# Shaping a nanobody against the ribonuclease P protein

The target is the protein component of ribonuclease P, the enzyme that trims the 5′ ends of precursor tRNAs. The binder is a 115-residue nanobody, numbered sequentially along its chain rather than by an antibody scheme.

Target sequence: MPVTTLPVNKFPVQIGFSASTRRFPHATDRNRIKRLSREAWRLQKQELYDHLHAESRQLAVFLIYTDKKIADFSTLQAKISVILKQLKNSY

Starting nanobody: QVQLQESGGGLVQAGGSLRLSCAASGSIEDADLMTWYRQAPGKQREWVATMNDDGNTGYASSVEGRFTLSRDNAKNTVYLQMNSLKPEDTAVYYCNLYIDDEHYWGQGTQVTVSS

Predicted starting complex, target first:
Amino acid sequence: MPVTTLPVNKFPVQIGFSASTRRFPHATDRNRIKRLSREAWRLQKQELYDHLHAESRQLAVFLIYTDKKIADFSTLQAKISVILKQLKNSY
Amino acid sequence: QVQLQESGGGLVQAGGSLRLSCAASGSIEDADLMTWYRQAPGKQREWVATMNDDGNTGYASSVEGRFTLSRDNAKNTVYLQMNSLKPEDTAVYYCNLYIDDEHYWGQGTQVTVSS
């Protein structure tokens, strides 16, 4: 799941979720992808947020789902876990 | 391929307002992200603000509360409303669309804020 990250402007994180209209033309599929992504982020975000708070840093994160198929929740959760670790290590 | 043209820049007194426009040659509904950057002379390009296709927005801390992103899908145009301008906001402002892993850039519009 590719992600674009931008420098922080609000403590600690501004987060947005997108699903490609070109890859997923049906709104119900896009809404499902976004709901699953939000939940996977919510369940795992705390370590990143604590780190950013301790470092007095802020992030703007926009996650874009670009895979051809909607992953099951456990797969998506694992991918978001990797993204969260990468963000913590980079910021 | 999408072409972008920024407009609305100019000279303004501190405390004043400007609205920048970024007109796209194609539909902006296909863009995953719509972003403004700025670059002051002798400095690296700085992120200003981003909006995704759902309208979620993020702002650099230096502009939050003063700048507002918006869009008009019917006109294929992204806007940056800039209020309470400061001399530190003086820069060339660039519009960027992120579509299918590619970035599209305009040529920029100059904003100059006098004290």

The site spans target strands carrying Gln14 to Ala19, Ala60, Phe62 and Ile64, a loop from Ser20 to Arg23, and the helical residues Lys34 and Arg38.

All structures and binding effects here come from computation, not measurement. Each variant is built on and compared with the template, the best design so far.

## Variant 1: Tyr59Arg

Tyr59Arg, in CDR2, leaves predicted affinity about the same. Both residues hydrogen-bond to target Gln14 through their own backbone, which probably makes the side chain a minor concern. The template keeps tyrosine.

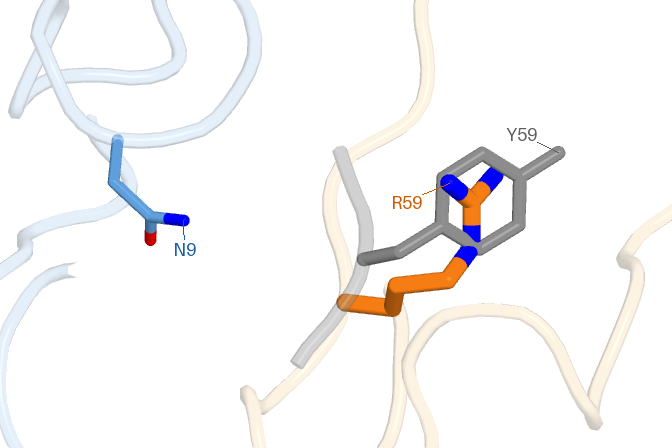
Binder Tyr59Arg near target Asn9, with the old side chain gray, the new one orange and target residues blue. Only one of the repeated predictions is pictured each time, with dashes for its possible hydrogen bonds; the text goes by what most predictions agree on, which may be fewer bonds.

## Variant 2: Tyr98His

The predicted effect of Tyr98His in CDR3 is neutral. Histidine rests against target Ile64 as tyrosine does, so a smaller ring seems adequate, though it is not adopted.

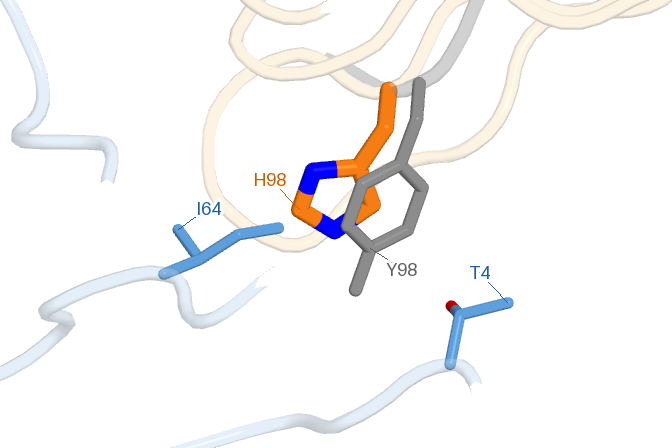
Tyr98His with target Thr4 and Ile64.

## Variant 3: Leu33Ile

With Leu33Ile in CDR1, predicted affinity falls. The template's leucine sits against target Phe62 and Ile64, whereas the variant cannot be placed reliably. Isoleucine is similarly hydrophobic but branches closer to the backbone, suggesting that shape matters here. Leucine stays.

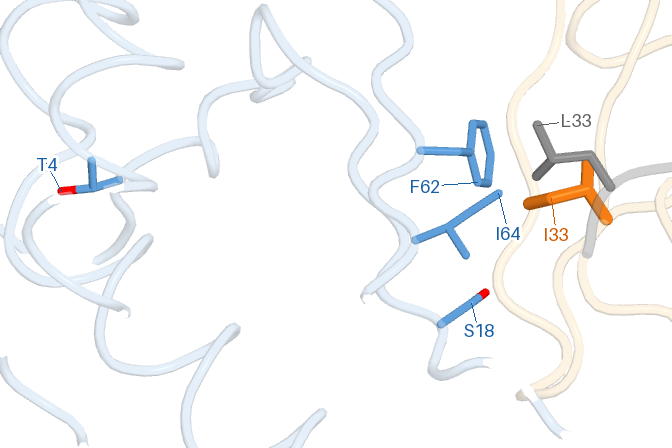
Leu33Ile with target Ser18, Phe62 and Ile64.

## Variant 4: Leu33Ile and Asp53Ile

Pairing Leu33Ile with Asp53Ile in CDR2 has a strongly negative predicted effect, and no dependable binding arrangement emerges. Isoleucine cannot make the side-chain hydrogen bonds of binder Asp53, which bonds to target Ser18. That may explain why the drop exceeds that of Leu33Ile alone.

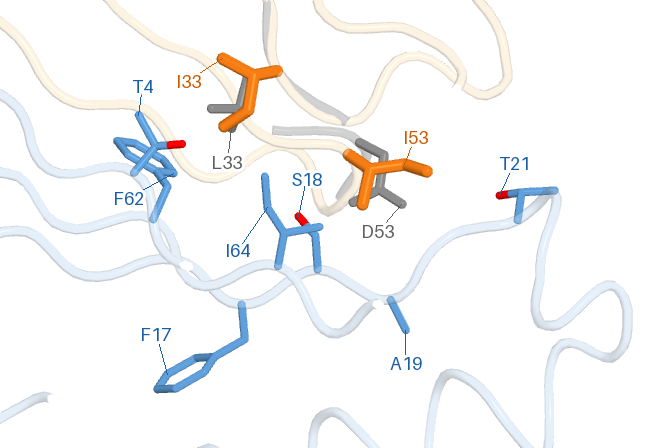
Leu33Ile and Asp53Ile laid onto the template's pose, near target Ser18, Phe62 and Ile64.

## Variant 5: Asp53Leu

Predicted affinity falls sharply with Asp53Leu alone. The modelled complex is again uncertain, but this time a single substitution is responsible. The likely cost is putting a hydrocarbon where target Ser18 had a polar partner. The starting design remains the template.

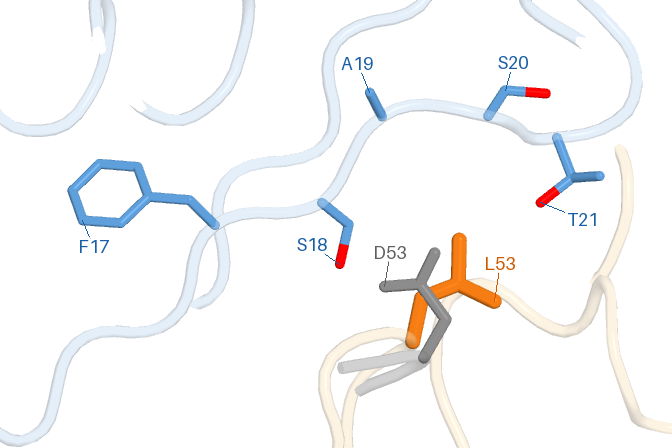
Asp53Leu laid onto the template's pose, beside target Phe17 to Thr21.

## Variant 6: Asp100Glu

Asp100Glu in CDR3 makes little difference to predicted affinity. The longer acid still leans on target Arg22 but loses the salt bridge to it, so that particular charge pair appears dispensable. Aspartate is retained.

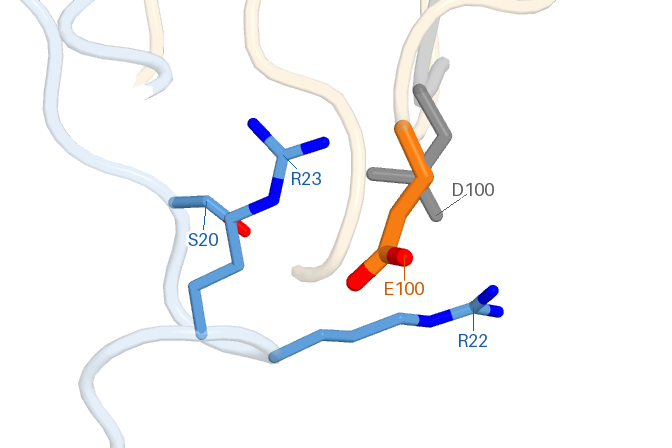
Asp100Glu with target Ser20, Arg22 and Arg23.

## Variant 7: Gly55Asp and Gly58Ala

Together, Gly55Asp and Gly58Ala in CDR2 have a positive predicted effect. Binder Gly58 only grazes target Gln14 and Phe62, while alanine's methyl group settles against the Phe62 ring. Position 55 makes no lasting contact either way, and binder Asp53 now also presses against target Ser18.

Filling a small gap beside the ring is a plausible explanation, though neither substitution is tested alone. Both enter the template.

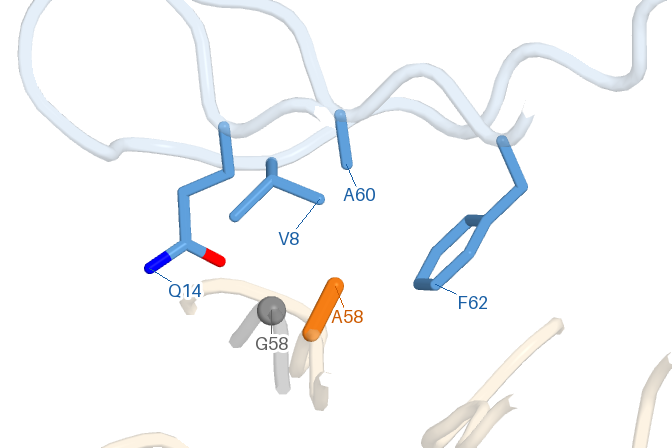
Gly58Ala with target Val8, Gln14, Ala60 and Phe62.

## Variant 8: Asn52Leu and Asp53Lys

Combining Asn52Leu and Asp53Lys in CDR2 sends predicted affinity steeply down, leaving no trustworthy pose. In the template, binder Asn52 hydrogen-bonds to target Ser18 and the Phe17 backbone and touches Phe62. Binder Asp53 pairs with target Ser18 and now also Lys34. Leucine removes a polar group and lysine reverses a charge, so either could be costly.

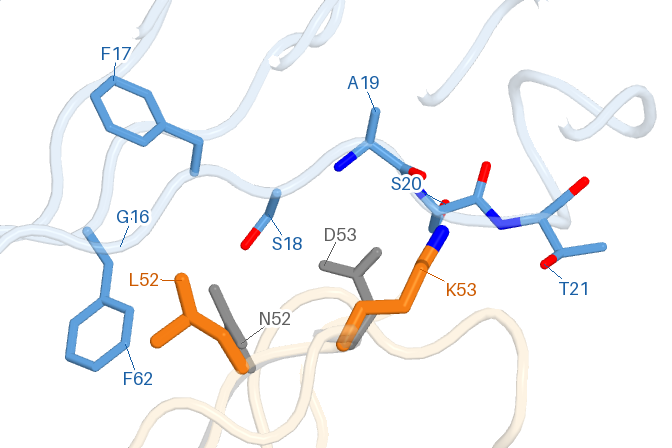
Asn52Leu and Asp53Lys laid onto the template's pose, near target Phe17, Ser18 and Phe62.

## Variant 9: Asp53Arg and Tyr98Phe

For Asp53Arg with Tyr98Phe, the predicted effect is strongly negative, and the binder's placement is unresolved. Phenylalanine keeps a ring that could meet target Ile64, whereas arginine replaces the acidic partner of target Lys34 with a like charge. Arginine is the likelier cause, given the earlier results at position 53. Neither is kept.

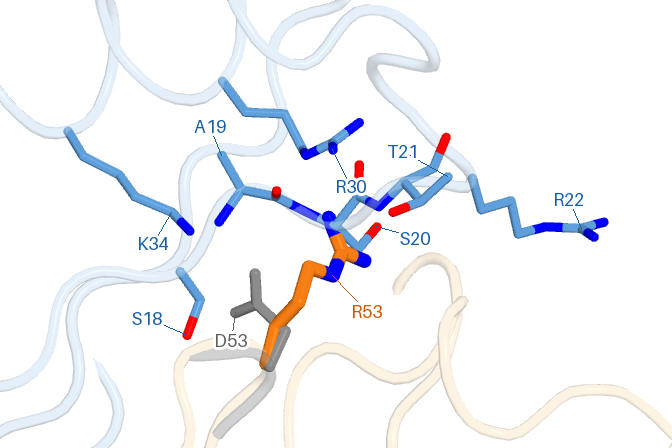
Asp53Arg laid onto the template's pose, near target Ser18, Arg30 and Lys34.

## Variant 10: Asp32Leu

Predicted affinity rises with Asp32Leu in CDR1. The aspartate touches target Ile64, forms a salt bridge with Arg23 and makes a backbone hydrogen bond to Ser18. Leucine gives up the polar links and lies across target Ser18, Ala19, Ser20 and Ile64, while binder Asp53 eases off Ser18.

Covering this surface seems worth more than an exposed salt bridge, which must compete with water. This variant becomes the template.

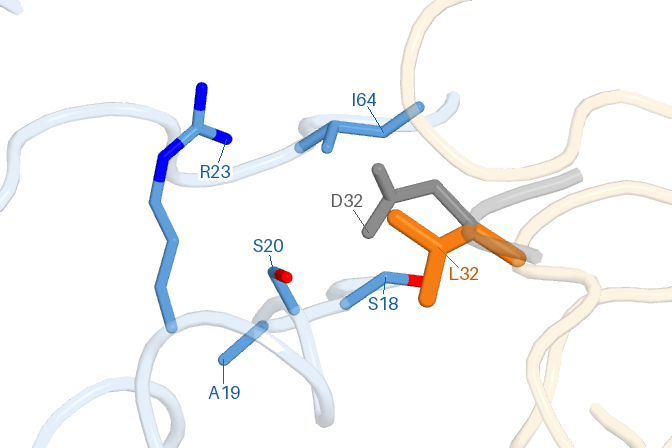
Asp32Leu with target Ser18, Ala19, Ser20, Arg23 and Ile64.

## Variant 11: Thr50Ser and Ala58Lys

Thr50Ser and Ala58Lys, both in CDR2, bring a large fall in predicted affinity. Both template residues lie against target Phe62, and Ala58 also meets target Gln14. Serine removes a methyl group, while lysine adds a long, charged chain to an apparently snug spot. Without a credible pose or separate tests, their effects cannot be untangled.

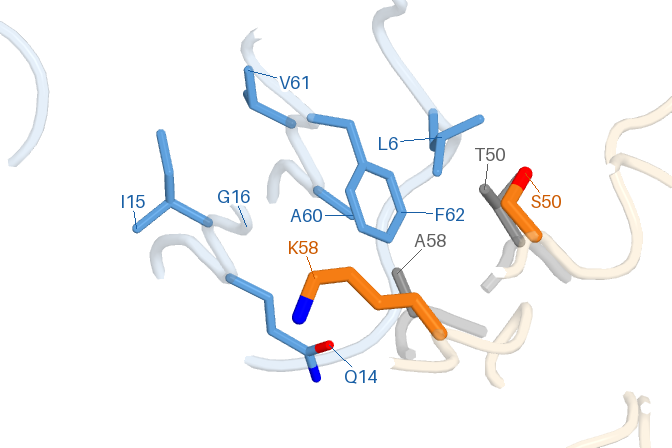
Thr50Ser and Ala58Lys with target Gln14, Ala60 and Phe62.

## Variant 12: Leu32Ala

The predicted effect of Leu32Ala is negative. Alanine still reaches target Ile64 but leaves Ser18, Ala19 and Ser20, and renewed packing of binder Asp53 on Ser18 does not compensate. Leucine's advantage therefore seems to come from its reach as well as its lack of charge, and it stays.

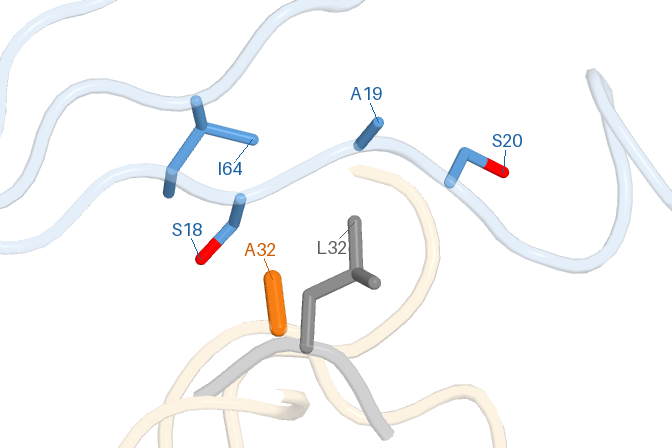
Leu32Ala with target Ser18, Ala19, Ser20 and Ile64.

## Variant 13: Asp101Glu

Predicted affinity holds roughly steady with Asp101Glu in CDR3. Aspartate forms a salt bridge with target Arg23, and glutamate extends this to Arg22. The extra pairing brings no clear benefit, so the template is unchanged.

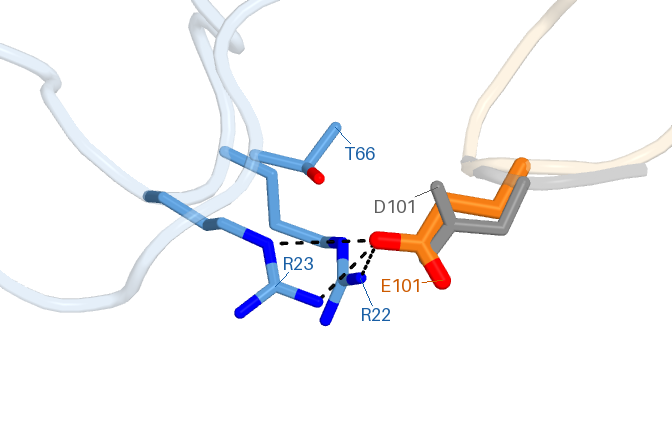
Asp101Glu with target Arg22, Arg23 and Thr66.

## Variant 14: Asp55Gly and Asn56Val

With Asp55Gly and Asn56Val in CDR2, predicted affinity rises. Position 55 returns to glycine and remains clear of the target. Binder Asn56 rests only on target Gly16, while valine, hydrophobic and well suited to strand surfaces, covers Gln14, Gly16 and Phe62.

Nearby, binder Asn52 loses its hydrogen bonds to target Phe17 and Ser18. Binder Asp54 stops packing on target Lys34 and gains a salt bridge to Arg38. Valine's wider coverage may outweigh the losses, though glycine could also help the loop turn. Both substitutions are carried forward.

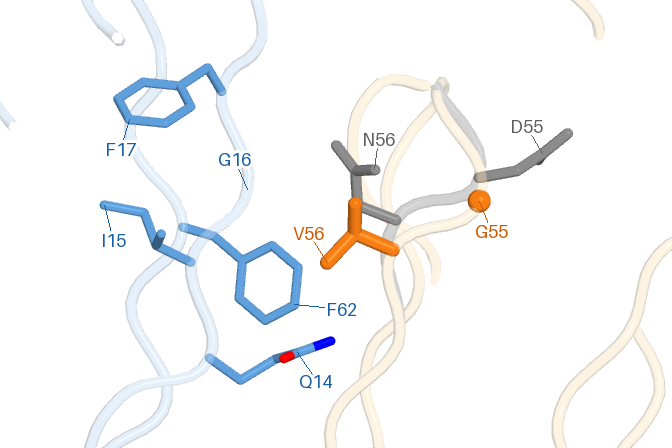
Asn56Val and Asp55Gly with target Gln14, Gly16 and Phe62.

## Variant 15: Val56Asn and Asp101Leu

Val56Asn plus Asp101Leu has a negative predicted effect. Asparagine retreats to target Gly16 alone; binder Asn52 recovers its hydrogen bonds, and binder Asp54 trades the Arg38 bridge for packing on target Lys34. Binder Asp101, which in this template bridges target Arg22 and Arg23, gives way to a leucine that merely brushes Ser20, Arg23 and Thr66. Lost coverage, lost charge or both may be responsible.

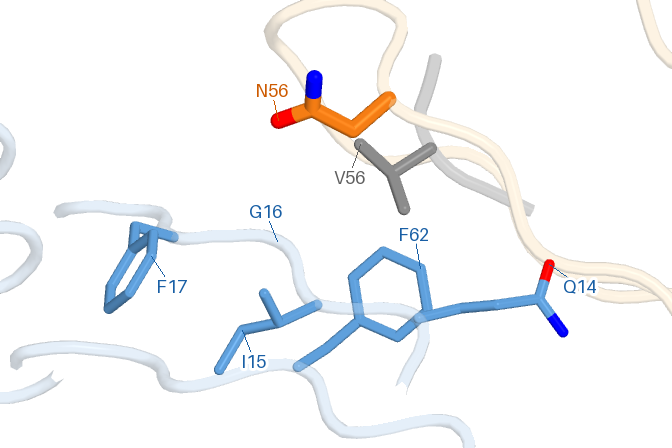
Val56Asn with target Gln14, Gly16 and Phe62.

## Variant 16: Leu32Asp and Asp101Thr

Under Leu32Asp and Asp101Thr, predicted affinity falls. Position 32 exchanges target Ser18 and Ala19 for Ile64, and position 101 exchanges its arginine partners for target Thr66. Binder Asp30 and Asp100 pick up bridges to target Arg22 and Arg23 respectively, but contacts with target Thr21, Arg38 and Gln14 slip elsewhere. The result fits the earlier preference for leucine at 32, though threonine may contribute. The template stands.

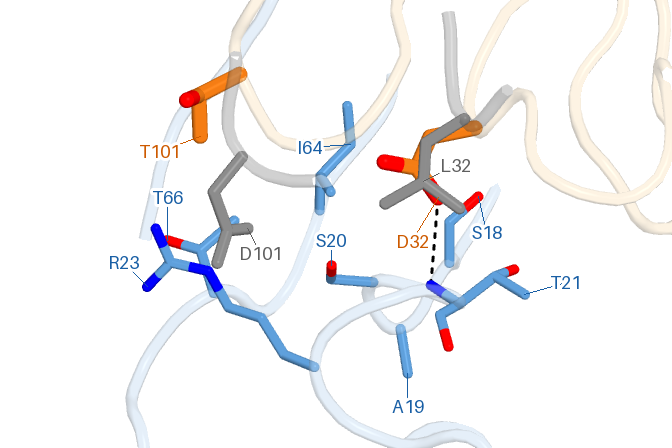
Leu32Asp and Asp101Thr with target Ser18, Ala19, Arg23, Ile64 and Thr66.

## Variant 17: Leu33Phe and Val56Asn

The predicted effect of Leu33Phe with Val56Asn is strongly negative. Phenylalanine still meets target Phe62 and Ile64, but binder Leu32 leaves target Ser18 and Ala19, and binder Asp101 loses target Arg23. Asparagine again covers only target Gly16, and binder Asn52's hydrogen bonds return. The bulky ring may displace its neighbors, although its effect is not isolated. Both substitutions are dropped.

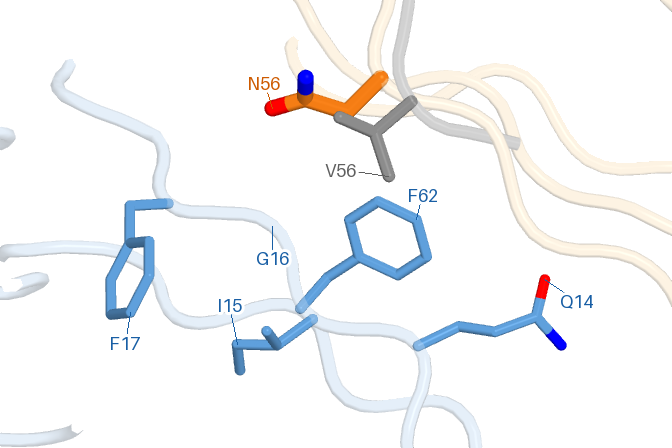
Val56Asn beside target Gln14 to Phe17 and Phe62.

## Variant 18: Asp30Leu and Asp101Leu

Asp30Leu in CDR1 together with Asp101Leu lowers predicted affinity. Position 30 touches target Thr21 either way. Binder Leu101 lies against target Arg23 and Thr66 but cannot form salt bridges, and framework Trp47 gains contact with target Leu6 and Val8. Removing acids beside a basic loop plausibly costs more than this packing returns, so the template is kept.

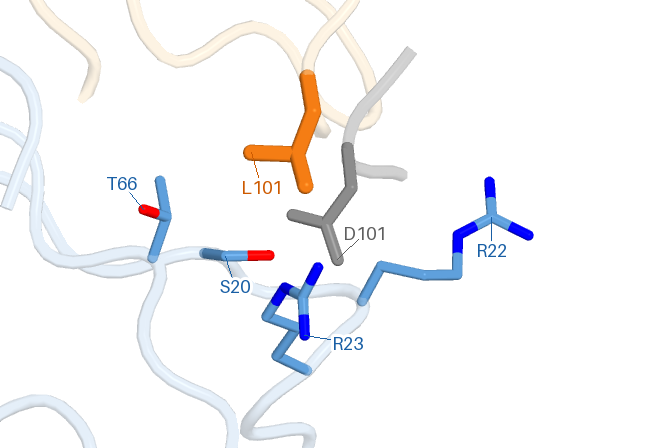
Asp101Leu with target Ser20, Arg22, Arg23 and Thr66.

## What this target wants

The best design is variant 14, which differs from the start by Asp32Leu, Asn56Val and Gly58Ala. Its predicted affinity is much higher, and its interface is modelled with confidence.

Final sequence: QVQLQESGGGLVQAGGSLRLSCAASGSIEDALLMTWYRQAPGKQREWVATMNDDGVTAYASSVEGRFTLSRDNAKNTVYLQMNSLKPEDTAVYYCNLYIDDEHYWGQGTQVTVSS

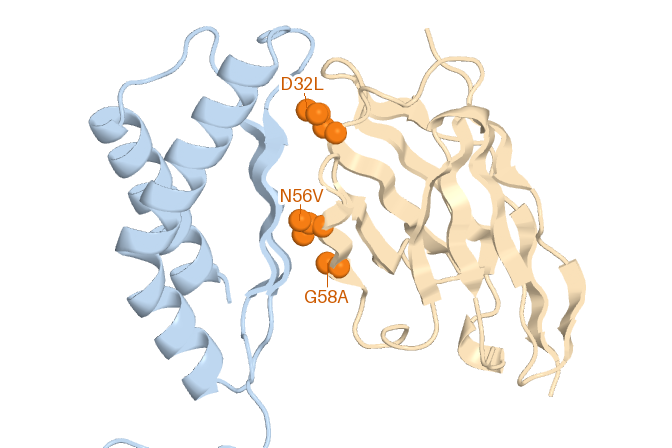
The final complex, with the target pale blue, the binder pale orange and side chains that differ from the start as orange spheres.

The predictions favor closely fitted, mostly nonpolar side chains over the target's strands. Binder Leu33 spans target Phe62 and Ile64, with Leu32 covering Ser18 and Ala19 alongside. Binder Thr50, Asn52, Val56 and Ala58 gather around Phe62, although valine and alanine are each supported only by paired substitutions.

Around this patch, the predictions favor acids. The clearest case is binder Asp53, facing target Ser18 and Lys34. Binder Asp54 pairs with target Lys34 and Arg38, and binder Asp101 with Arg22 and Arg23. Glutamate serves about as well at 100 or 101, and binder positions 59 and 98 tolerate arginine and histidine respectively.

The predictions disfavor hydrophobic or basic residues at binder position 53, isoleucine at 33, and alanine or aspartate at 32. On less direct evidence, they also disfavor a bulky ring at 33, lysine at 58 and loss of the acid at 101.